Q: The target is a YggU-like protein: MSNPAIRLVTAKGRQAPISIQLLCRVKPGVSANRQGIAAVSEDAIELCVAARARDGEANRAVRAVIAEALKVPKSDVEVVKGFKSREKTVSINSISVDKDKTPEEEIELIRIILQESVTR

The starting minibinder is: SRRENRAIVWGFIQQAGRMRTPEGLRALHREFMEIARGNPELEARVERVFRKLMRIVRAGERRDAQ

Computed backbone of the complex, before any changes:
């Protein structure tokens, strides 16, 4: 059963902040000018990174690509699953959710932002 | 440039994310279409994003009315 590409994670504690999780598929080893978001589908954010597929290099590049697309500090972006895998879960931990929008509306806004960040 | 176009679209999305009414979104859309005037690629992107954003705004309006 596949997870959606974009999720808001509800707090497990009573007052814990909401975070965004992105399910990413990562293609490493591309030329530097091709680094970025390649596509946004229902079940994945497809990323290309120049870093090689080993060590922490790919994870650092993934954080940079996502931080740039969402205009958030890299320190707010963390690879939380799939450290050694092309399929990674990326968390953005310090975003302010608009209280006037439902979680579904916020997810769609994030999807639009990511879609418009696709490199062609 | 593509980088400039992307920045303009990002600015549109950020300002549009604060709109609660279709009327507000339409006004913002007009402003950004004027910025995009003479740039068909940018005009198409602003228009596409506007349509996606309008669906969000109208969905929120329906929920608030219930």
């Amino acid at each position: 059963m596949s997870n959606p590409a974009i999720r808001l994670v509800t707090a497990k504690g009573r007052q814990a902040p909401i975070s965004i999780q992105l399910l990413c598929r990562v293609k490493p080893g591309v030329s530097a000018n091709r680094q970025g978001i390649a596509a946004v589908s229902e079940d994945a954010i497809e990323l290309c990174v120049a870093a090689r597929a080993r060590d922490g290099e790919a994870n650092r590049a993934v954080r940079a690509v996502i931080a740039e697309a969402l205009k958030v500090p890299k320190s707010d972006v963390e690879v939380v699953k799939g450290f050694k895998s092309r399929e990674k879960t990326v968390s953005i931990n310090s975003i302010s959710v608009d209280k006037d929008k439902t979680p579904e509306e916020e997810i769609e806004l994030i999807r639009i932002i990511l879609q418009e960040s696709v490199t062609r | 440039s593509r980088r400039e176009n992307r920045a303009i679209v990002w600015g549109f999305i950020q300002q549009a994310g604060r709109m609660r009414t279709p009327e507000g979104l339409r006004a913002l859309h007009r402003e950004f279409m004027e910025i995009a005037r003479g740039n068909p690629e940018l005009e198409a992107r602003v228009e596409r994003v506007f349509r996606k954003l309008m669906r969000i705004v109208r969905a929120g309006e329906r929920r608030d009315a219930q």

A: All structures and binding effects discussed here come from computation, not from measurement.

Q: The first step is p.Trp10Phe, in the binder's first helix, where Trp10 rests against target Lys71. Is it worth it?

A: Probably, yes. A large gain in binding is predicted, and this variant becomes the incumbent, the design to beat. Phe10 keeps the Lys71 contact and adds target Leu70 and Ile113. The smaller ring likely settles into a hydrophobic patch that tryptophan fits poorly.

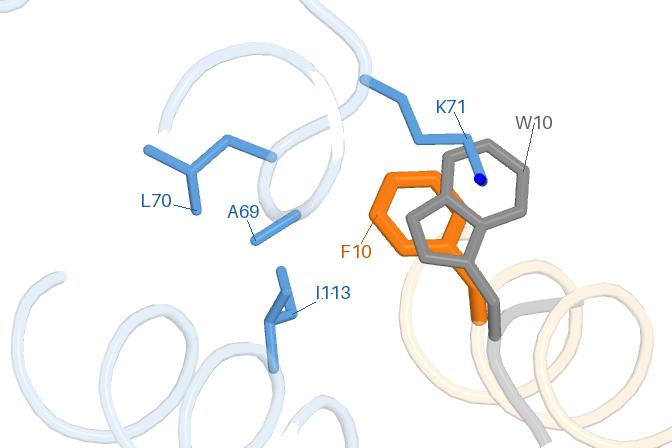
The p.Trp10Phe change, with the old side chain in gray, the new one in orange, and target Ala69, Leu70, Lys71 and Ile113 in blue. Dashes in these pictures mark polar contacts in a single prediction; the text follows the consensus of the predictions, so the two can differ.

Q: One turn earlier, binder Arg6 forms a salt bridge with target Glu68 and a hydrogen bond to Ser117, and lies near the positive Lys71. What's the verdict on p.Arg6Phe?

A: Favourable: predicted binding improves, so the change is kept. Phe6 lies against target Ala69, Lys71, Glu116 and Ser117. Relief of charge repulsion may outweigh the lost polar bonds and two losses elsewhere: binder Lys52's salt bridge to target Glu116, and binder Leu53's packing against target Ile112.

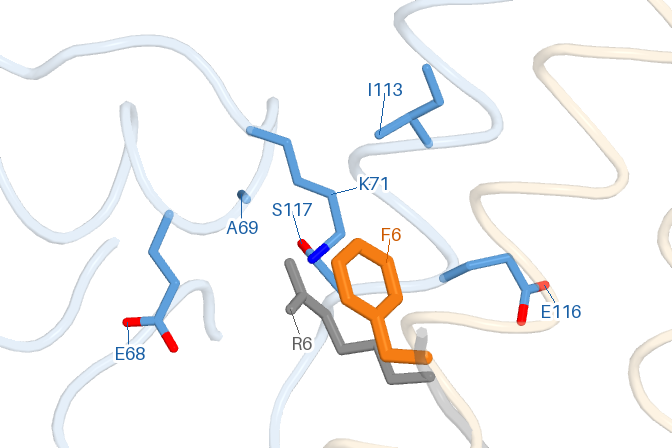
The p.Arg6Phe change among target Glu68, Ala69, Lys71, Glu116 and Ser117.

Q: Take p.Phe10Trp + p.Gly17Ala + p.Ile56Met. Binder Phe10 touches target Leu70, Lys71 and Ile113; Gly17 grazes target Asp98, Lys101 and Leu109; and Ile56, in the third helix, meets target Glu105 and Glu108. Does this retain, exceed or fall short of the incumbent's binding?

A: It is predicted to fall short, so the incumbent stays. Ala17 and Met56 both reach target Leu109, and Ala17 makes a backbone hydrogen bond to Lys101. However, Trp10 keeps only Lys71, which binder Phe6 loses. Given the first step, tryptophan is the likeliest culprit.

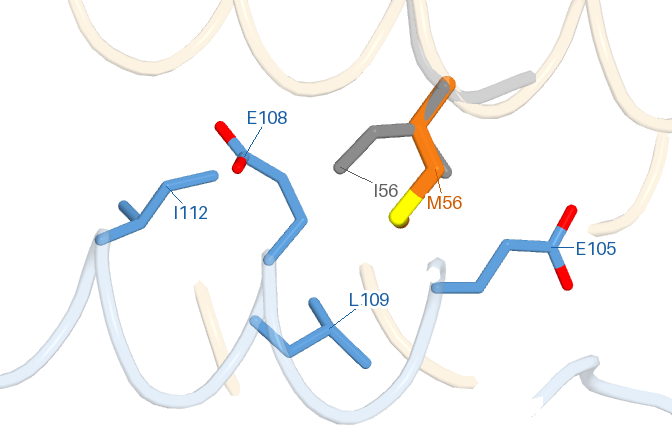
The p.Ile56Met change beside target Glu105, Glu108, Leu109 and Ile112.

Q: Is p.Phe10Glu worthwhile, putting an acid where the ring meets target Leu70, Lys71 and Ile113?

A: Probably not; binding is predicted to fall sharply, and Phe10 stays. Glu10 still touches Lys71 and Ile113 but loses Leu70, while binder Phe6 again loses Lys71. Even with a lysine nearby, burying a charge in this hydrophobic patch is probably costly.

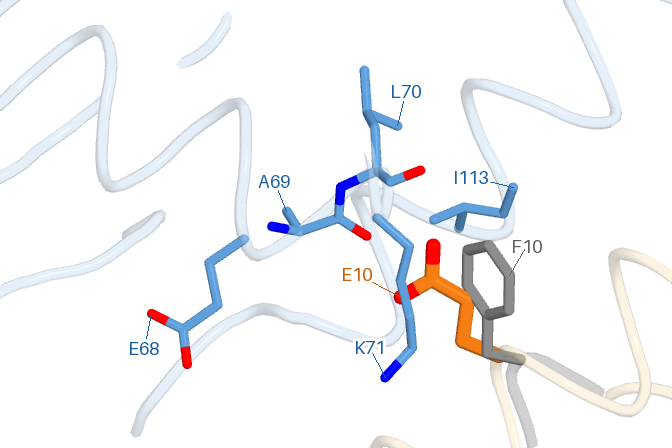
The p.Phe10Glu change with target Leu70, Lys71 and Ile113.

Q: In the binder's third helix, Leu53 only brushes target Leu109 and Ile112. How does p.Leu53Ile fare?

A: Favourably: modelled binding improves, and the change is carried forward. Ile53 sits against Leu109, and binder Ile13 gains contact with target Glu116. Isoleucine branches closer to the backbone than leucine, a shape that may suit this space better.

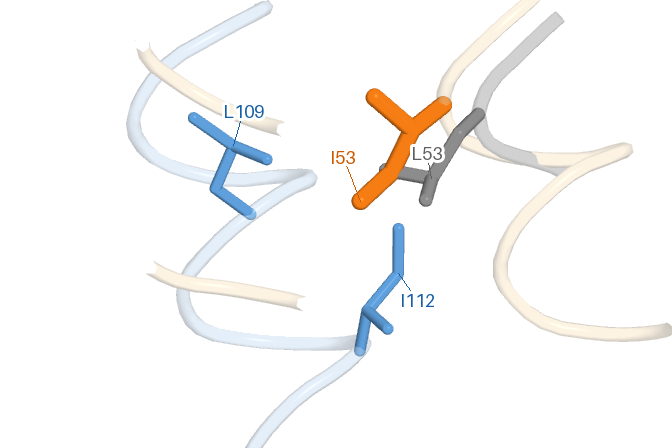
The p.Leu53Ile change facing target Leu109 and Ile112.

Q: Binder Arg18, late in the first helix, hardly reaches target Lys101. How does p.Arg18Gln compare with the incumbent?

A: It retains the predicted binding and is not adopted. Gln18 is just as marginal a neighbour of Lys101, which may be why removing the charge matters little.

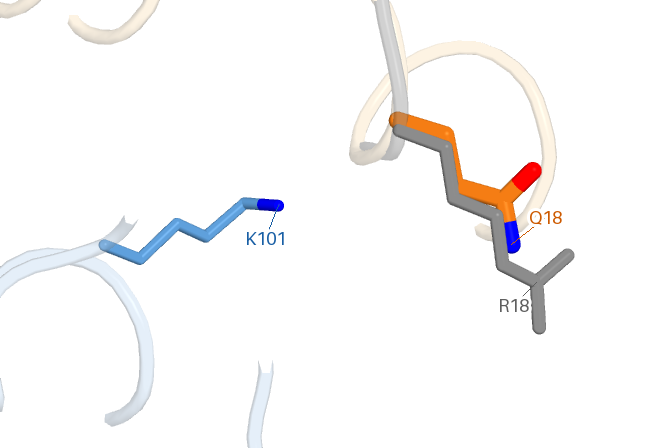
The p.Arg18Gln change near target Lys101.

Q: I'm thinking about p.Arg20Phe. This binder loop arginine lies against target Asp100 and forms a salt bridge with it. Worth it?

A: Probably not; a large loss of binding is predicted, so Arg20 stays. The variant cannot be placed reliably on the target, leaving its contacts unknown. A plausible cause is that phenylalanine has no charge to pair with the aspartate.

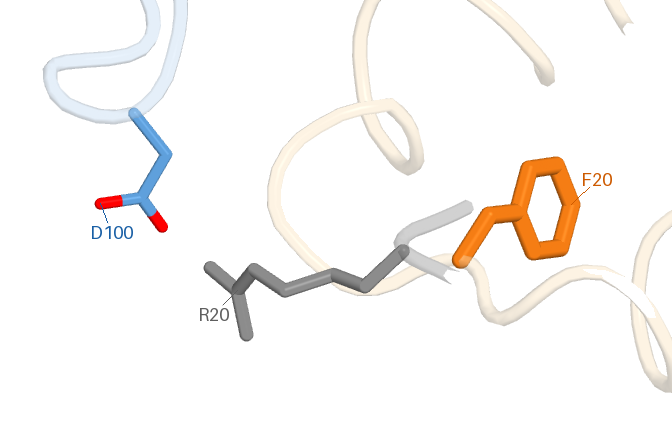
The p.Arg20Phe change near target Asp100, with the variant laid onto the incumbent's pose.

Q: What's the verdict on p.Val9Ile, where the binder's first helix leans on target Glu116?

A: Neutral. Computed binding is essentially unchanged, and Val9 remains. Ile9 touches the same glutamate, so its extra carbon seems to find nothing useful.

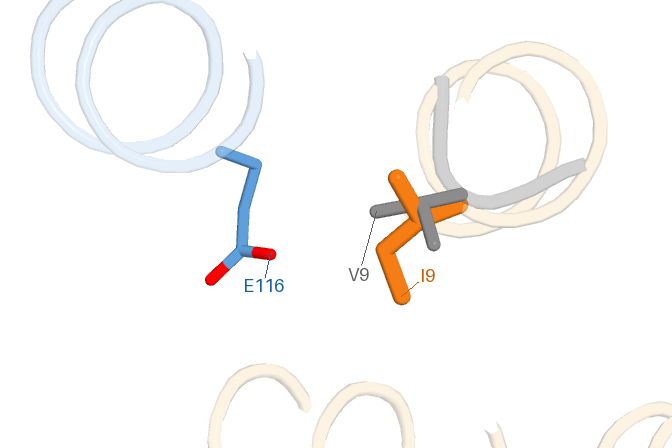
The p.Val9Ile change beside target Glu116.

Q: Next is p.Arg2Asn + p.Phe10Tyr + p.Lys52His. Near the binder's N-terminus, Arg2 grazes target Arg120. Phe10 occupies its patch, and third-helix Lys52 touches target Ile112 and hydrogen-bonds to Gln115. Where does this stand against the incumbent?

A: It falls short in predicted binding and is set aside. Asn2 has no stable contact. Tyr10 keeps the ring's contacts and adds a hydrogen bond to target Leu70's backbone, while His52 keeps Ile112 but bonds to target Glu108 in place of Gln115. These contacts don't clearly explain the loss, and no single change can be blamed.

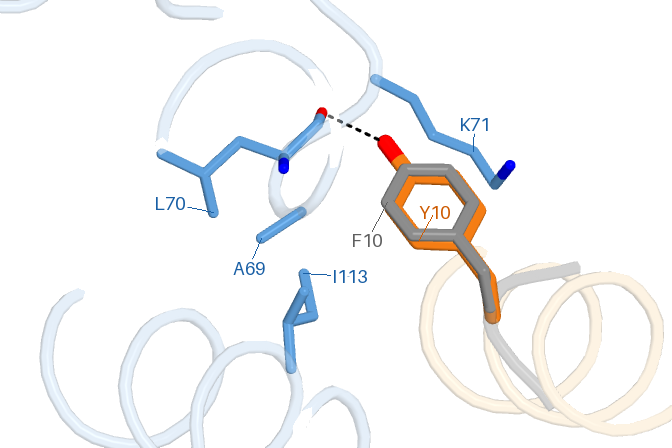
The p.Phe10Tyr change with target Ala69, Leu70, Lys71 and Ile113.

Q: Binder Ile56 now rests on target Glu105, Glu108 and Leu109. Is p.Ile56Arg worth making?

A: Probably not; binding is expected to weaken, so Ile56 stays. Arg56 touches both glutamates without forming a salt bridge, and loses Leu109. Despite the acidic surroundings, hydrophobic packing appears more valuable here than positive charge.

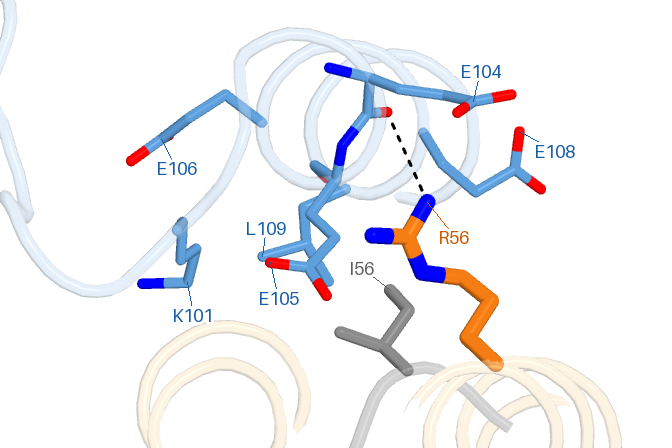
The p.Ile56Arg change among target Glu105, Glu108 and Leu109.

Q: What about p.Gly11Asp + p.Arg45Ser + p.Arg55Val? Binder Gly11, in the first helix, and Arg55, in the third, have no lasting target contact. Arg45, also in the third, forms a salt bridge with target Glu116 and hydrogen-bonds to its backbone.

A: Favourable: predicted binding improves, and all three join the incumbent. Ser45 hydrogen-bonds to Glu116, while Asp11 and Val55 still have no steady partner. Binder Ile56 gains target Lys101, and binder Ile13 loses Glu116. The contacts offer no clear explanation, so the credit belongs to the set.

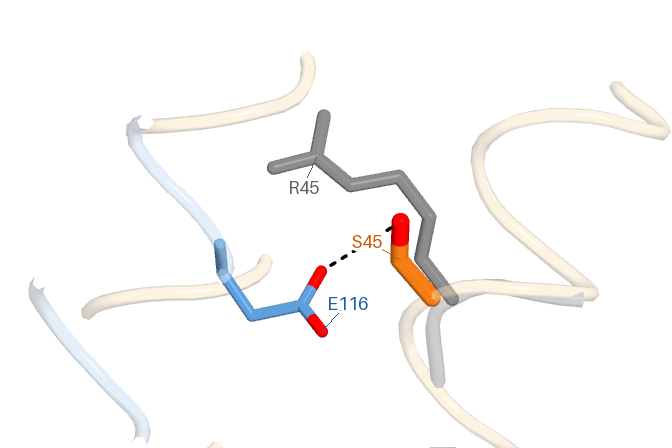
The p.Arg45Ser change beside target Glu116.

Q: Binder Phe6 touches target Ala69, Lys71, Glu116 and Ser117. Does p.Phe6His match, beat or trail the incumbent?

A: It matches it in predicted binding, and Phe6 is kept. His6 touches only Ala69, but also hydrogen-bonds to its backbone. That bond may offset the lost packing, and a mostly uncharged histidine would also avoid repelling Lys71.

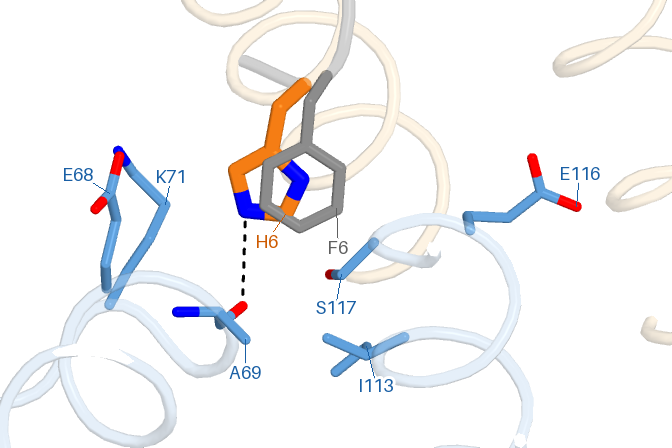
The p.Phe6His change among target Ala69, Lys71, Glu116 and Ser117.

Q: Binder Gly17 now makes a backbone hydrogen bond to target Lys101. Would p.Gly17Trp be worth it?

A: Not for binding; no real difference is expected, and Gly17 stays. Trp17 keeps the bond and spreads over target Lys101, Glu105, Glu106 and Leu109, but binder Ile53 and Ile56 both lose Leu109. It seems to trade existing contacts for new ones.

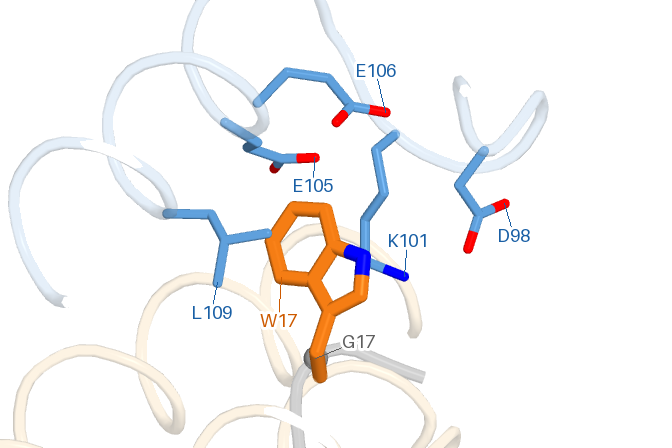
The p.Gly17Trp change with target Lys101, Glu105, Glu106 and Leu109.

Q: What's the verdict on p.Ile53Val, shortening a binder side chain that sits against target Leu109?

A: Neutral. Modelled binding holds, and Ile53 remains. Val53 only skims target Leu109 and Ile112, much as leucine does. This suggests that the beta-branching shared by valine and isoleucine matters more than the Leu109 contact itself.

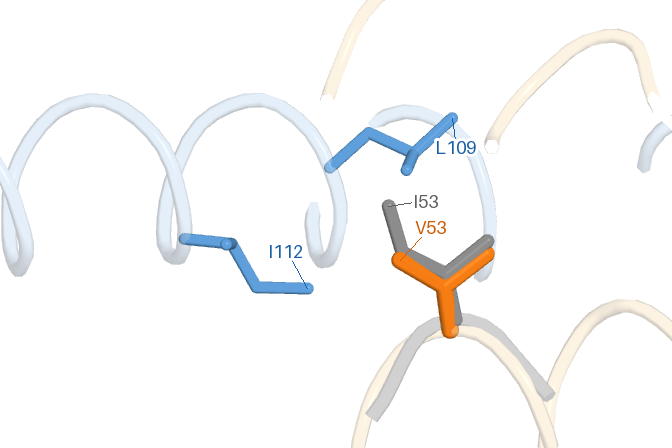
The p.Ile53Val change facing target Leu109 and Ile112.

Q: How does p.Gly17Lys measure up, at the binder glycine whose backbone bonds to target Lys101?

A: It is predicted to retain the incumbent's binding, and is not taken up. Lys17 preserves the bond and reaches target Leu109. A backbone bond needs no particular side chain, which probably explains the tolerance.

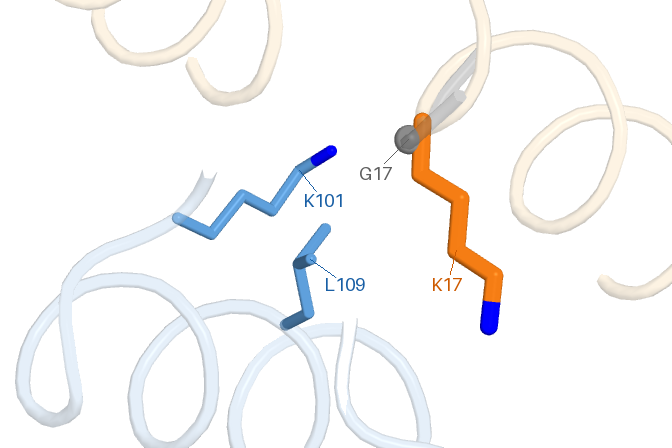
The p.Gly17Lys change near target Lys101 and Leu109.

Q: And is p.Gly17Tyr worthwhile, at that same backbone link to target Lys101?

A: Not for binding, which is computed to stay level, so glycine remains. Tyr17 keeps the link, touches target Lys101, Glu106 and Leu109, and hydrogen-bonds to Glu106. As with tryptophan, binder Ile53 and Ile56 lose Leu109, perhaps cancelling the gains.

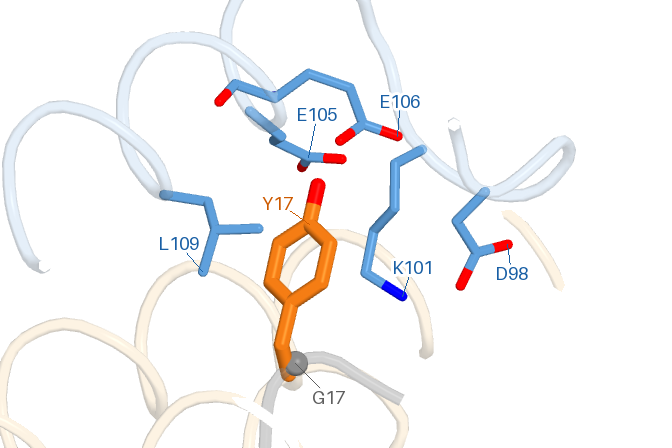
The p.Gly17Tyr change with target Lys101, Glu106 and Leu109.

Q: What's the verdict on p.Gly17Val + p.Ile53Val + p.Ile56Tyr? Binder Gly17 bonds to target Lys101, Ile53 meets target Leu109, and Ile56 contacts target Lys101, Glu105, Glu108 and Leu109.

A: Unfavourable, with far weaker predicted binding, so the incumbent stands. Val17 keeps the backbone bond and touches Leu109, but Val53 merely grazes target Ile112. Tyr56 keeps both glutamates and hydrogen-bonds to Glu108, yet loses Lys101 and Leu109. Binder Arg63 also loses its hydrogen bond to target Asp100's backbone. Since Val53 alone is neutral and position 17 accepts other residues, Tyr56 is the main suspect, though the combination may be responsible.

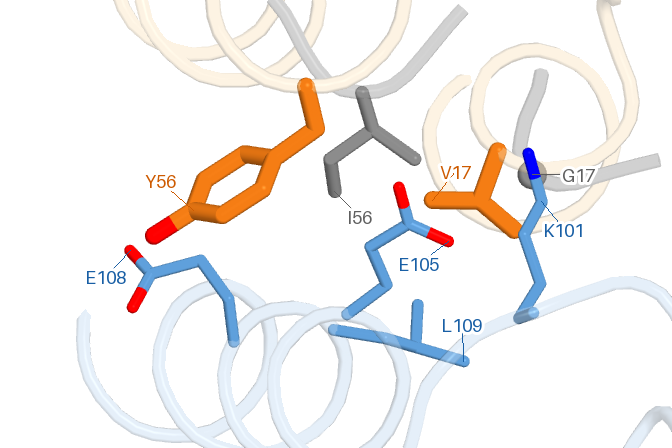
The p.Gly17Val + p.Ile56Tyr changes beside target Lys101, Glu105, Glu108 and Leu109.

Q: Ala7, in the binder's first helix, scarcely contacts target Lys71. Does p.Ala7Asp retain, exceed or fall short of the incumbent's binding?

A: It retains it in the predictions, and Ala7 stays. Asp7 forms a salt bridge with Lys71, but that lysine loses contact with binder Phe6 and now lies near the positive binder Arg3. These effects may balance out.

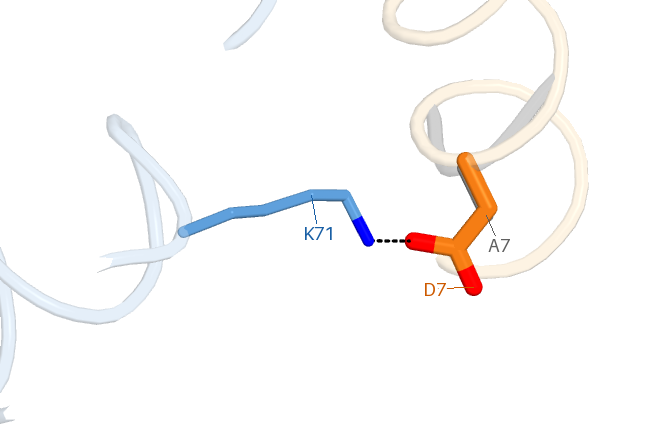
The p.Ala7Asp change beside target Lys71.

Q: Which design comes out best overall?

A: The one carrying p.Arg6Phe + p.Trp10Phe + p.Gly11Asp + p.Arg45Ser + p.Leu53Ile + p.Arg55Val. It is predicted to bind far better than the starting design, with a confidently modelled interface.

Its sequence is: SRRENFAIVFDFIQQAGRMRTPEGLRALHREFMEIARGNPELEASVERVFRKIMVIVRAGERRDAQ

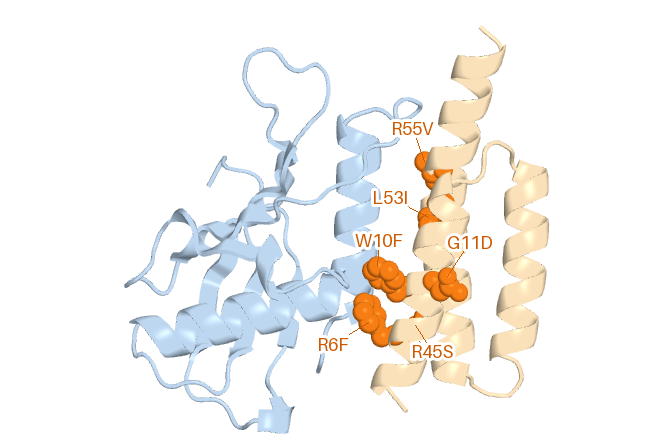
The whole final complex, with the target in pale blue, the binder in pale orange, and side chains that differ from the start as orange spheres.

Q: So what does this target want from a binder?

A: The predictions favour snug hydrophobic packing bordered by polar pairs. On the binder's first helix, that means phenylalanine at position 10, against target Leu70, Lys71 and Ile113, and an uncharged ring at position 6, near target Ala69. On the third helix, they favour isoleucine or valine at 53 and isoleucine at 56, around target Leu109. In the loop, they favour Arg20 paired with target Asp100. Binder Asp11, Ser45 and Val55 are supported only as a group.

Other modelled contacts are not probed individually. Binder Ile13, Val49 and Lys52 cover target Ile112, while binder Arg3, Arg48 and Arg63 form salt bridges with target Glu68, Glu116 and Glu105, respectively.

The single changes at binder positions 7, 9, 17 and 18 leave predicted binding level, even when they add contacts. The predictions argue against tryptophan or glutamate at 10, arginine at 6 or 56, phenylalanine in place of Arg20 and, less certainly, tyrosine at 56.